# Substitutions in a Minibinder Against a PRC-Barrel Protein

The target is the PRC-barrel domain-containing protein from Nitrolancea hollandica.

Target sequence: MTPPELLMMARIRAGMDVCDSEGVKIGTVEKIYTAADYGVPPPRFAPVVVEPYLRVDSDGKQLFIPFGAISDVTDDCVVLTVIRDRIGEQWWDQKPSFLKG

Starting binder sequence: HRKLIVRFPDPKGDYEIRIMTLEELEEYLLRKYGSRELVRFLRELVEEELPKLKEGQVLVINMQYSEKSGRHYVSFQIRPKDEAQ

Structure prediction before any mutation:
């Protein structure tokens, strides 16, 4: 990630709305997983990043959304790259095995 | 021997799925990106995760390369085989 992308991601807070690419709210951020939350140490070499993740409450179910699926972070909303109809195709409904907590 | 499911998602929600062994993935990544460091990382990660699979499960690897940052973004998950394809 470049510095502007890192600054955008640093604004994400628990309790923020999560919206699809058209601005429709689909859930709320419950937790932000960072490198400290991983069961496998992050690589030390520069070309590889294990993606940070969000845990999102969406109508009572948990979604685990990688930061690569985020297109923008506004004052109140984490905006996804996809419309809500495509969320089921992303396999976000299962927690990645490397996340602790 | 074991097959991995490797996804190359893009920001717009499309993706390419390839079904390959770790050795095939390593060869593909070396040919495409020339990075022995990426290949070593993936081998170590896959070898850590494969023993965790139960019968009927598969390791799904999500890989995205950003030309903007010059970095590979990697995540993975364990899924039932029938849901991963």
């Amino acid at each position: 990630m470049t510095p502007p992308e890192l600054l955008m991601m640093a604004r994400i807070r628990a309790g923020m709305d999560v919206c699809d690419s058209e601005g429709v709210k689909i859930g709320t951020v419950e937790k932000i997983y960072t490198a400290a939350d991983y069961g496998v140490p992050p690589p030390r070499f520069a070309p590889v990043v294990v993606e940070p993740y969000l845990r999102v409450d969406s109508d009572g179910k948990q979604l685990f959304i990688p930061f690569g699926a985020i297109s923008d972070v506004t004052d109140d909303c984490v905006v996804l790259t996809v419309i809500r109809d495509r969320i089921g195709e992303q396999w976000w409904d299962q927690k990645p095995s490397f996340l602790k907590g | 021997h074991r097959k991995l499911i490797v996804r190359f998602p893009d920001p717009k929600g499309d993706y390419e799925i390839r079904i390959m062994t770790l050795e095939e993935l390593e060869e593909y990544l070396l040919r495409k990106y020339g990075s022995r460091e990426l290949v070593r990382f993936l081998r170590e990660l896959v070898e850590e995760e494969l023993p965790k699979l139960k019968e009927g499960q598969v390791l799904v690897i999500n890989m995205q390369y950003s030309e903007k940052s010059g970095r590979h973004y990697v995540s993975f998950q364990i899924r039932p085989k029938d849901e991963a394809q």

Every structure and every binding effect described here is computed, not measured in a laboratory.

## 1. p.Ser69Glu and p.Arg79Leu

The first step pairs p.Ser69Glu, in a loop, with p.Arg79Leu, on the binder's fourth strand. Predicted affinity falls, and the parent stays as it is. Ser69 has no steady contact with the target. Arg79 does more: it lies against the target's Trp91, forms a salt bridge with Asp93 and hydrogen-bonds to Gln94. The variant's placement is too uncertain to read new contacts from. Leucine has no charge to offer Asp93, which may be part of the loss, though the two substitutions are not separated.

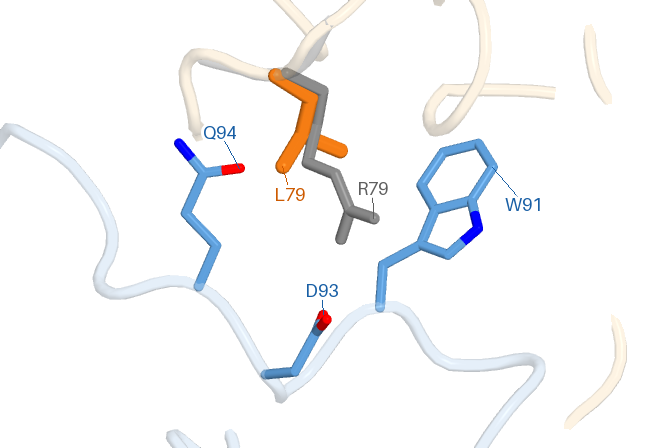
p.Arg79Leu, with the old side chain in gray, the new one in orange and the target's Trp91, Asp93 and Gln94 in blue. In every panel, a dashed line is a polar contact in that particular model; only those that persist from model to model count as bonds in the text.

## 2. p.His72Gln and p.Val74Trp

This step makes p.His72Gln and p.Val74Trp together, both on strand 4. Predicted affinity falls, so neither is kept. In the parent, the two residues pair through their backbones with the target's strand, His72 with Pro47 and Val49, Val74 with Val49 and Glu51. Both side chains also rest on Val48. The model finds no dependable placement for the variant. Tryptophan is far larger than valine and may be too bulky for this close strand pairing.

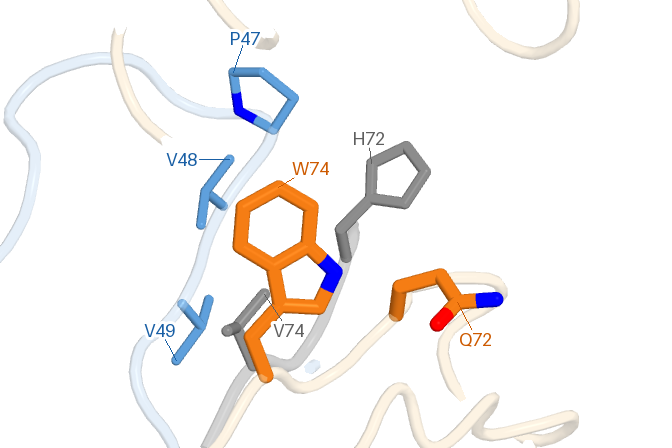
p.Val74Trp and p.His72Gln beside the target's Pro47, Val48 and Val49.

## 3. p.Glu49Arg and p.Ser75Tyr

Here p.Glu49Arg, on helix 2, joins p.Ser75Tyr, on strand 4. Predicted affinity falls again and the parent is unchanged. Glu49 hydrogen-bonds to the target's Ser97, while Ser75 hydrogen-bonds to Tyr53 and sits against Tyr53 and Phe98. What replaces these contacts is unclear, because the variant's pose is unreliable. Serine is small, and a tyrosine in its place possibly crowds the two target rings.

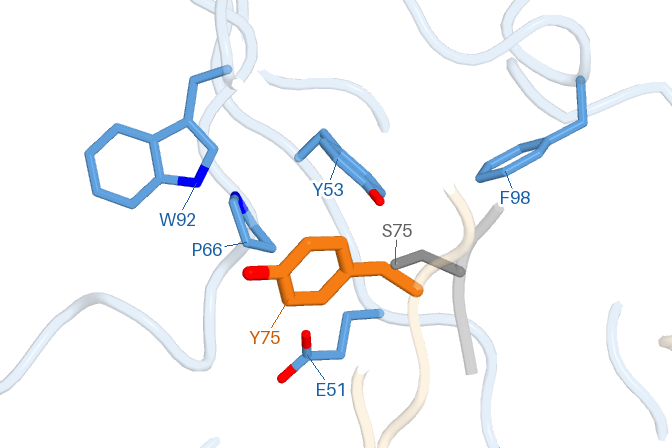
p.Ser75Tyr near the target's Tyr53, Trp92 and Phe98.

## 4. p.Arg7Ile and p.Leu38Phe

The substitutions are p.Arg7Ile, on strand 1, and p.Leu38Phe, on helix 2. The result is another fall in predicted affinity, and both are dropped. The side chain of Arg7 hydrogen-bonds to the backbone of the target's Gln90 and lies along Trp91; Leu38 covers Val48. No trustworthy pose emerges for the pair. Isoleucine's side chain cannot hydrogen-bond, so losing the link to Gln90 is one plausible cost.

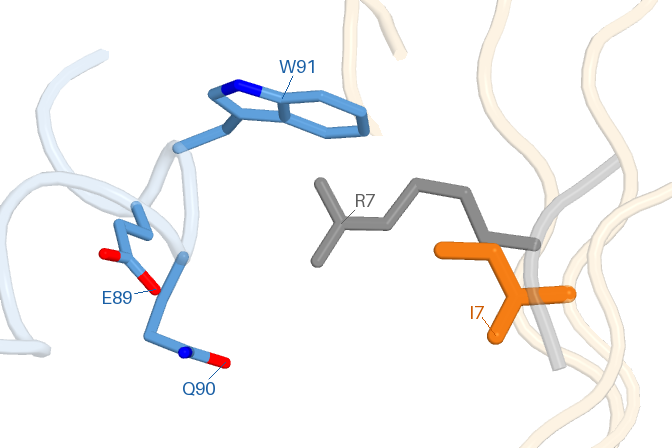
p.Arg7Ile beside the target's Glu89, Gln90 and Trp91.

## 5. p.Leu38Phe and p.Gln77Met

p.Leu38Phe returns, this time with p.Gln77Met on strand 4. Predicted affinity falls, and the parent carries on unaltered. In that parent, Leu38 rests on the target's Val48, and the side chain of Gln77 hydrogen-bonds to the backbone of Trp91. Once more the modelled placement is not dependable. The contacts do not settle which change is responsible, although p.Leu38Phe has now been present in two declines.

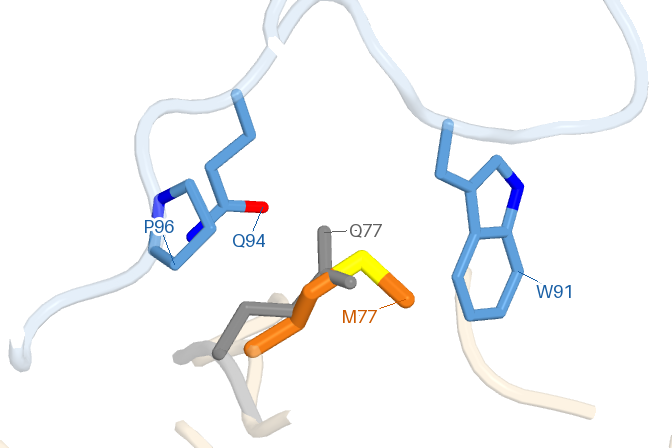
p.Gln77Met near the target's Trp91, Gln94 and Pro96.

## 6. p.Phe76Tyr and p.Gln77Phe

Two neighbors on strand 4 change together: p.Phe76Tyr and p.Gln77Phe. Predicted affinity rises by a large margin, and both substitutions enter the parent. Phe76 packs only on the target's Phe98; Tyr76 touches Ser97 as well and pairs with it backbone to backbone. Gln77 gives up its hydrogen bond to the backbone of Trp91, and Phe77 instead covers Gln94, Lys95 and Pro96. Elsewhere, the binder's Tyr15 gains contacts with Gln90 and Trp91, while Glu49 loses its bond to Ser97. The larger nonpolar surface of Phe77 probably suits Pro96 and its neighbors, but the pair shares the credit.

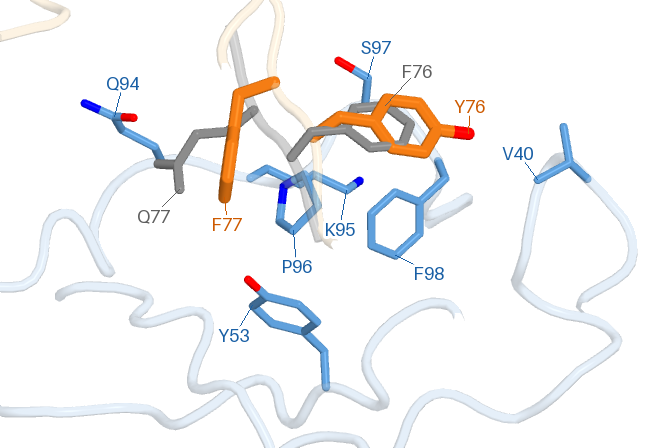
p.Gln77Phe and p.Phe76Tyr with the target's Gln94, Lys95, Pro96, Ser97 and Phe98.

## 7. p.Gln64Thr and p.Val74Ile

This step combines p.Gln64Thr, on strand 3, with p.Val74Ile, on strand 4. Predicted affinity rises, and the parent takes on both. Position 64 is marginal: glutamine only grazes the target's Gly68, and threonine only grazes Glu51. Ile74 keeps the backbone pairing with Val49 and Glu51 that Val74 had. These contacts are too similar to explain the gain.

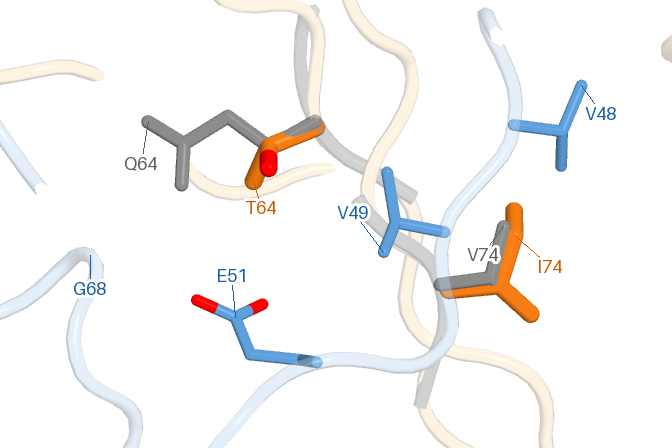
p.Val74Ile and p.Gln64Thr with the target's Val48, Val49, Glu51 and Gly68.

## 8. p.Gly56Asn and p.Tyr76Phe

A loop substitution, p.Gly56Asn, accompanies p.Tyr76Phe, which restores the starting residue at 76. Predicted affinity falls sharply, and Gly56 and Tyr76 remain in the parent. Phe76 still packs on the target's Phe98 but loses its backbone pairing with Ser97. Asn56 comes only marginally near Trp91, where Gly56 had no steady contact. The binder also shifts on the target, and the backbone bonds from Lys12 to Arg86 and from Gly13 to Gln90 disappear. That shift may matter more than either side chain alone.

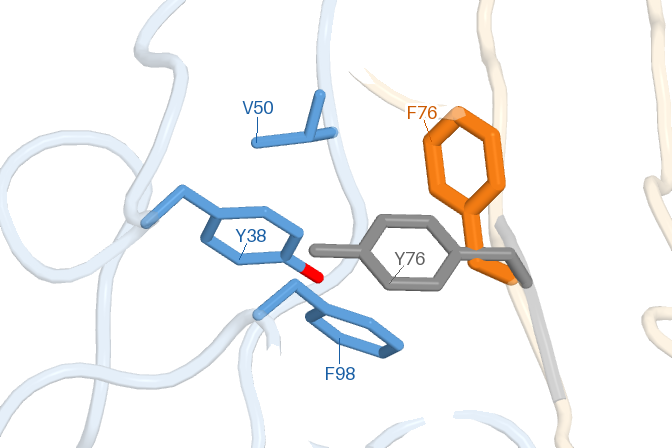
p.Tyr76Phe near the target's Tyr38, Val50 and Phe98.

## 9. p.Glu44Asp, p.Tyr73Phe and p.Ile74Val

Three substitutions come together: p.Glu44Asp on helix 2, and p.Tyr73Phe and p.Ile74Val on strand 4. Predicted affinity is essentially unchanged, and the parent keeps its own residues. Asp44 loses the salt bridge that Glu44 makes with the target's Arg44. Phe73 stays on Val49, Glu51 and Pro52 and adds Glu5, while Val74 preserves the backbone pairing with Val49 and Glu51. It seems that the aromatic ring at 73 can do most of the work without its hydroxyl, unless opposing effects cancel out.

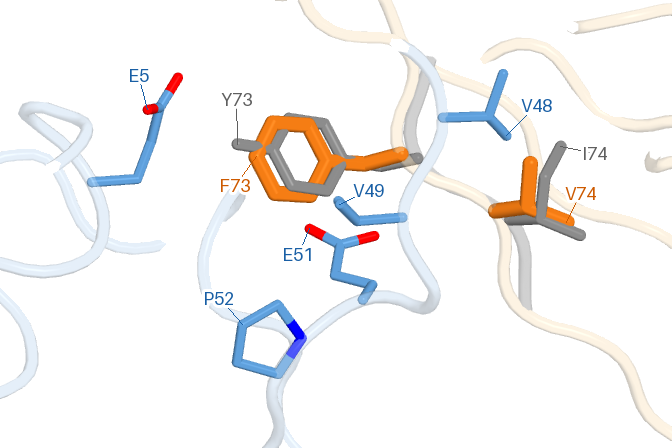
p.Tyr73Phe and p.Ile74Val beside the target's Glu5, Val48, Val49, Glu51 and Pro52.

## 10. p.Phe41Leu and p.Tyr73Gln

p.Phe41Leu, on helix 2, is paired with p.Tyr73Gln, on strand 4. Predicted affinity drops steeply, so the parent retains both aromatics. Phe41 covers the target's Pro43, Val48 and Val50, and Tyr73 covers Val49, Glu51 and Pro52. The replacement contacts cannot be read, since the pose is uncertain. Both substitutions remove an aromatic ring from a largely nonpolar surface, a likely reason for the loss.

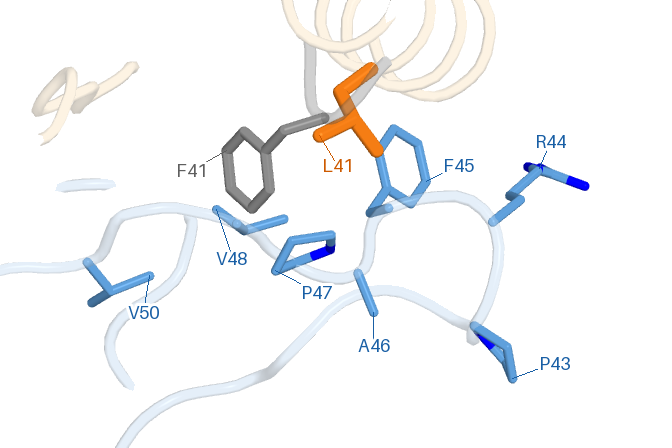
p.Phe41Leu near the target's Pro43, Pro47, Val48 and Val50.

## 11. p.Ser66Glu, p.Lys68Arg and p.Arg71Glu

This step sets p.Ser66Glu, on strand 3, beside p.Lys68Arg, in the following loop, and p.Arg71Glu, on strand 4. Predicted affinity falls heavily, and none is carried forward. Ser66 and Lys68 lie at the margin of the target's Glu5, and Arg71 packs on Pro47 and Val49. The variant has no reliable placement. A glutamate at 66 would bring negative charge toward the acidic Glu5, so repulsion may contribute.

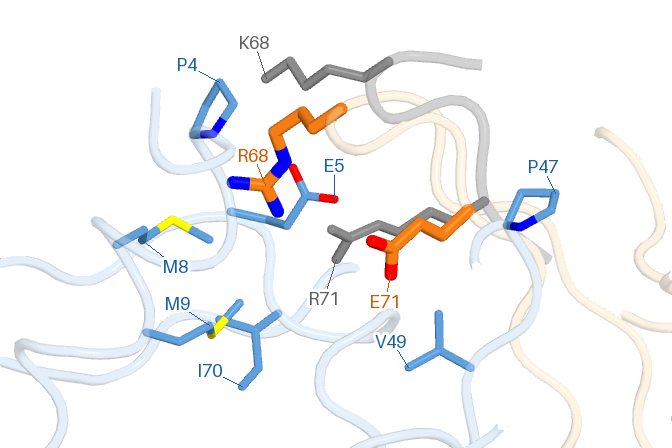
p.Arg71Glu and p.Lys68Arg with the target's Pro4, Glu5, Pro47 and Val49.

## 12. p.Gly13His and p.Tyr76Trp

The pair is p.Gly13His, on strand 2, and p.Tyr76Trp, on strand 4. Predicted affinity falls, and the parent holds. Trp76 keeps the backbone pairing with the target's Ser97 and reaches Val40, Val50 and Phe98. At position 13, the backbone bond to Gln90 is lost, and His13 only skirts Arg86. Tyr15 and Ile17 also leave Trp91, though Val60 and Phe77 now touch it. Histidine brings a side chain where glycine has none, and this may disturb the edge near Gln90.

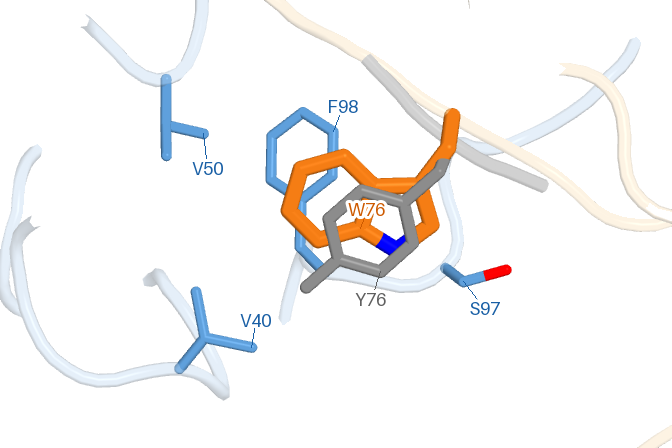
p.Tyr76Trp with the target's Val40, Val50, Ser97 and Phe98.

## 13. p.Leu29Ala, p.Tyr65Phe and p.Lys81Val

Three positions away from the target change: p.Leu29Ala on helix 1, p.Tyr65Phe on strand 3 and p.Lys81Val in a loop. Predicted affinity rises, and all three join the parent. None of these residues has a steady target contact before or after. Elsewhere, the side chain of Arg71 gains a hydrogen bond to the backbone of the target's Ala46, while Phe41 loses its packing on Pro43. Such small differences do not explain the improvement.

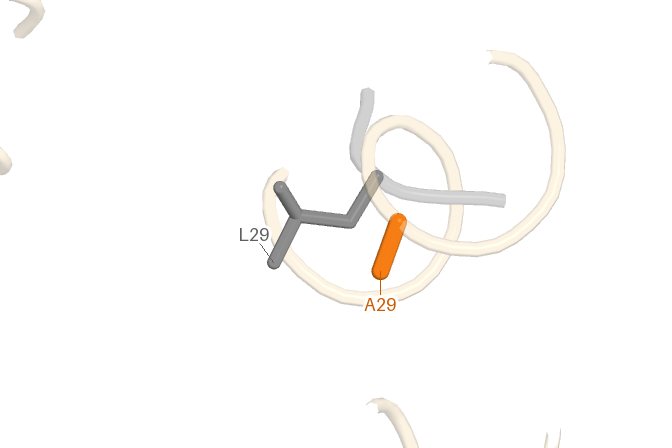
p.Leu29Ala, with no target residue close enough to be drawn.

## 14. p.Glu37Leu and p.Leu38Asn

Adjacent residues on helix 2 change here, p.Glu37Leu and p.Leu38Asn. Predicted affinity falls by a large margin, and the parent keeps Glu37 and Leu38. Glu37 packs on the target's Pro47, but Leu37 has no steady contact. Leu38 packs on Val48, whereas Asn38 only brushes Pro47. Tyr15 also loses its contacts with Gln90's backbone and Trp91. Polar asparagine is probably a poor match for nonpolar Val48.

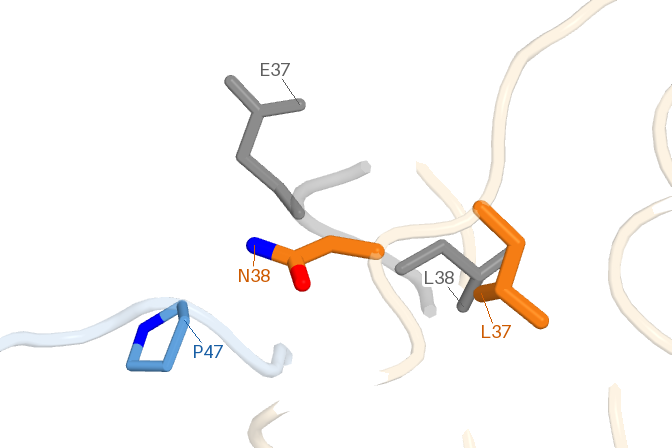
p.Glu37Leu and p.Leu38Asn beside the target's Pro47.

## 15. p.Lys12Gln and p.Tyr76Leu

The step joins p.Lys12Gln, in a loop, to p.Tyr76Leu, on strand 4. Predicted affinity declines strongly, leaving the parent untouched. Leu76 retains the backbone pairing with the target's Ser97 and packs on Phe98, but no longer packs on Ser97. Position 12 loses its backbone bond to Arg86. Leucine lacks both the ring and the hydroxyl of tyrosine, which may make it a weaker partner here.

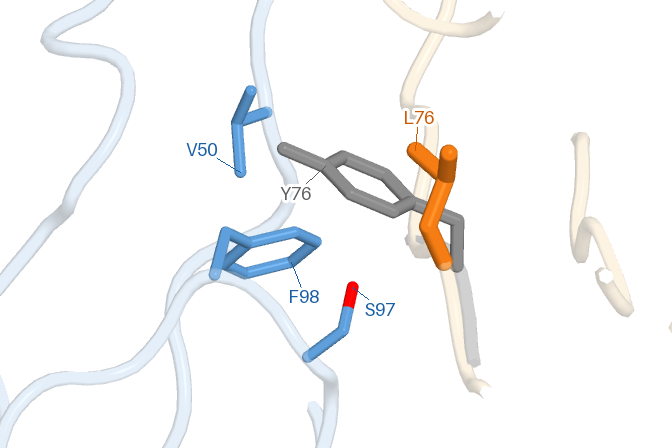
p.Tyr76Leu near the target's Val50, Ser97 and Phe98.

## 16. p.Ile17Phe and p.Arg79Tyr

p.Ile17Phe, on strand 2, is combined with p.Arg79Tyr, on strand 4. Predicted affinity falls far below that of the parent, and neither is adopted. Ile17 packs on the target's Trp91, but Phe17 has no steady contact. Tyr79 still packs on Gln94, as Arg79 does. Lys12 loses its backbone bond to Arg86, and Tyr15 its side-chain bond to the backbone of Gln90. The bulkier phenylalanine may not fit where isoleucine met Trp91.

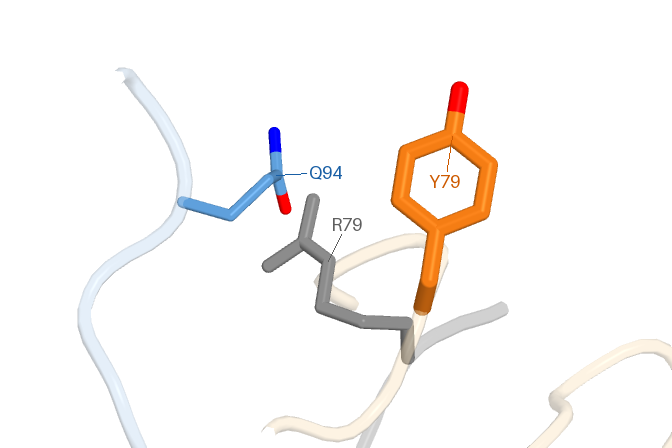
p.Arg79Tyr beside the target's Gln94.

## The final design

The best design is the parent formed at step 13. It carries p.Leu29Ala, p.Gln64Thr, p.Tyr65Phe, p.Val74Ile, p.Phe76Tyr, p.Gln77Phe and p.Lys81Val, and its predicted affinity is far above that of the starting binder.

Final binder sequence: HRKLIVRFPDPKGDYEIRIMTLEELEEYALRKYGSRELVRFLRELVEEELPKLKEGQVLVINMTFSEKSGRHYISYFIRPVDEAQ

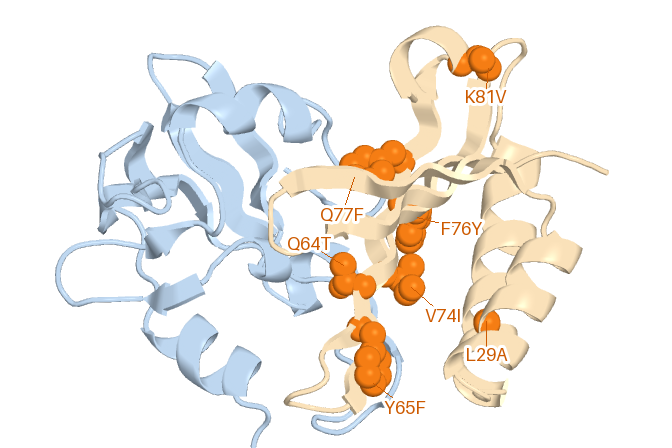
The final complex, with the target in pale blue, the binder in pale orange and the side chains that differ from the start as orange spheres.

## What this target wants from a binder

The predictions favor a binder whose fourth strand pairs with the target's strand around Val49 and Glu51 and continues to Ser97. At 74, valine or isoleucine suits that pairing; tryptophan fares poorly alongside another change. Position 73 favors an aromatic ring, and 75 a small serine between Tyr53 and Phe98.

Tyrosine is the favored residue at 76: phenylalanine, tryptophan and leucine all accompany declines, though never alone. Phenylalanine at 77 suits the stretch from Gln94 to Pro96, but its benefit is known only together with Tyr76. Arginine is favored at 79, since leucine and tyrosine both appear in losing pairs.

On helix 2, Leu38 and Phe41 supply nonpolar cover for Val48. Along the other edge, Arg7, Gly13, Tyr15 and Ile17 address Gln90 and Trp91, and Asp14 offers a negative charge to Arg86, a contact that no step tests.

The predictions advise against added negative charge near Glu5, polar residues facing Val48, and extra bulk where strands pair closely. Because substitutions were always made in groups, each of these lessons remains provisional. The gain from three residues without target contacts is also a reminder that contacts alone do not account for every predicted improvement.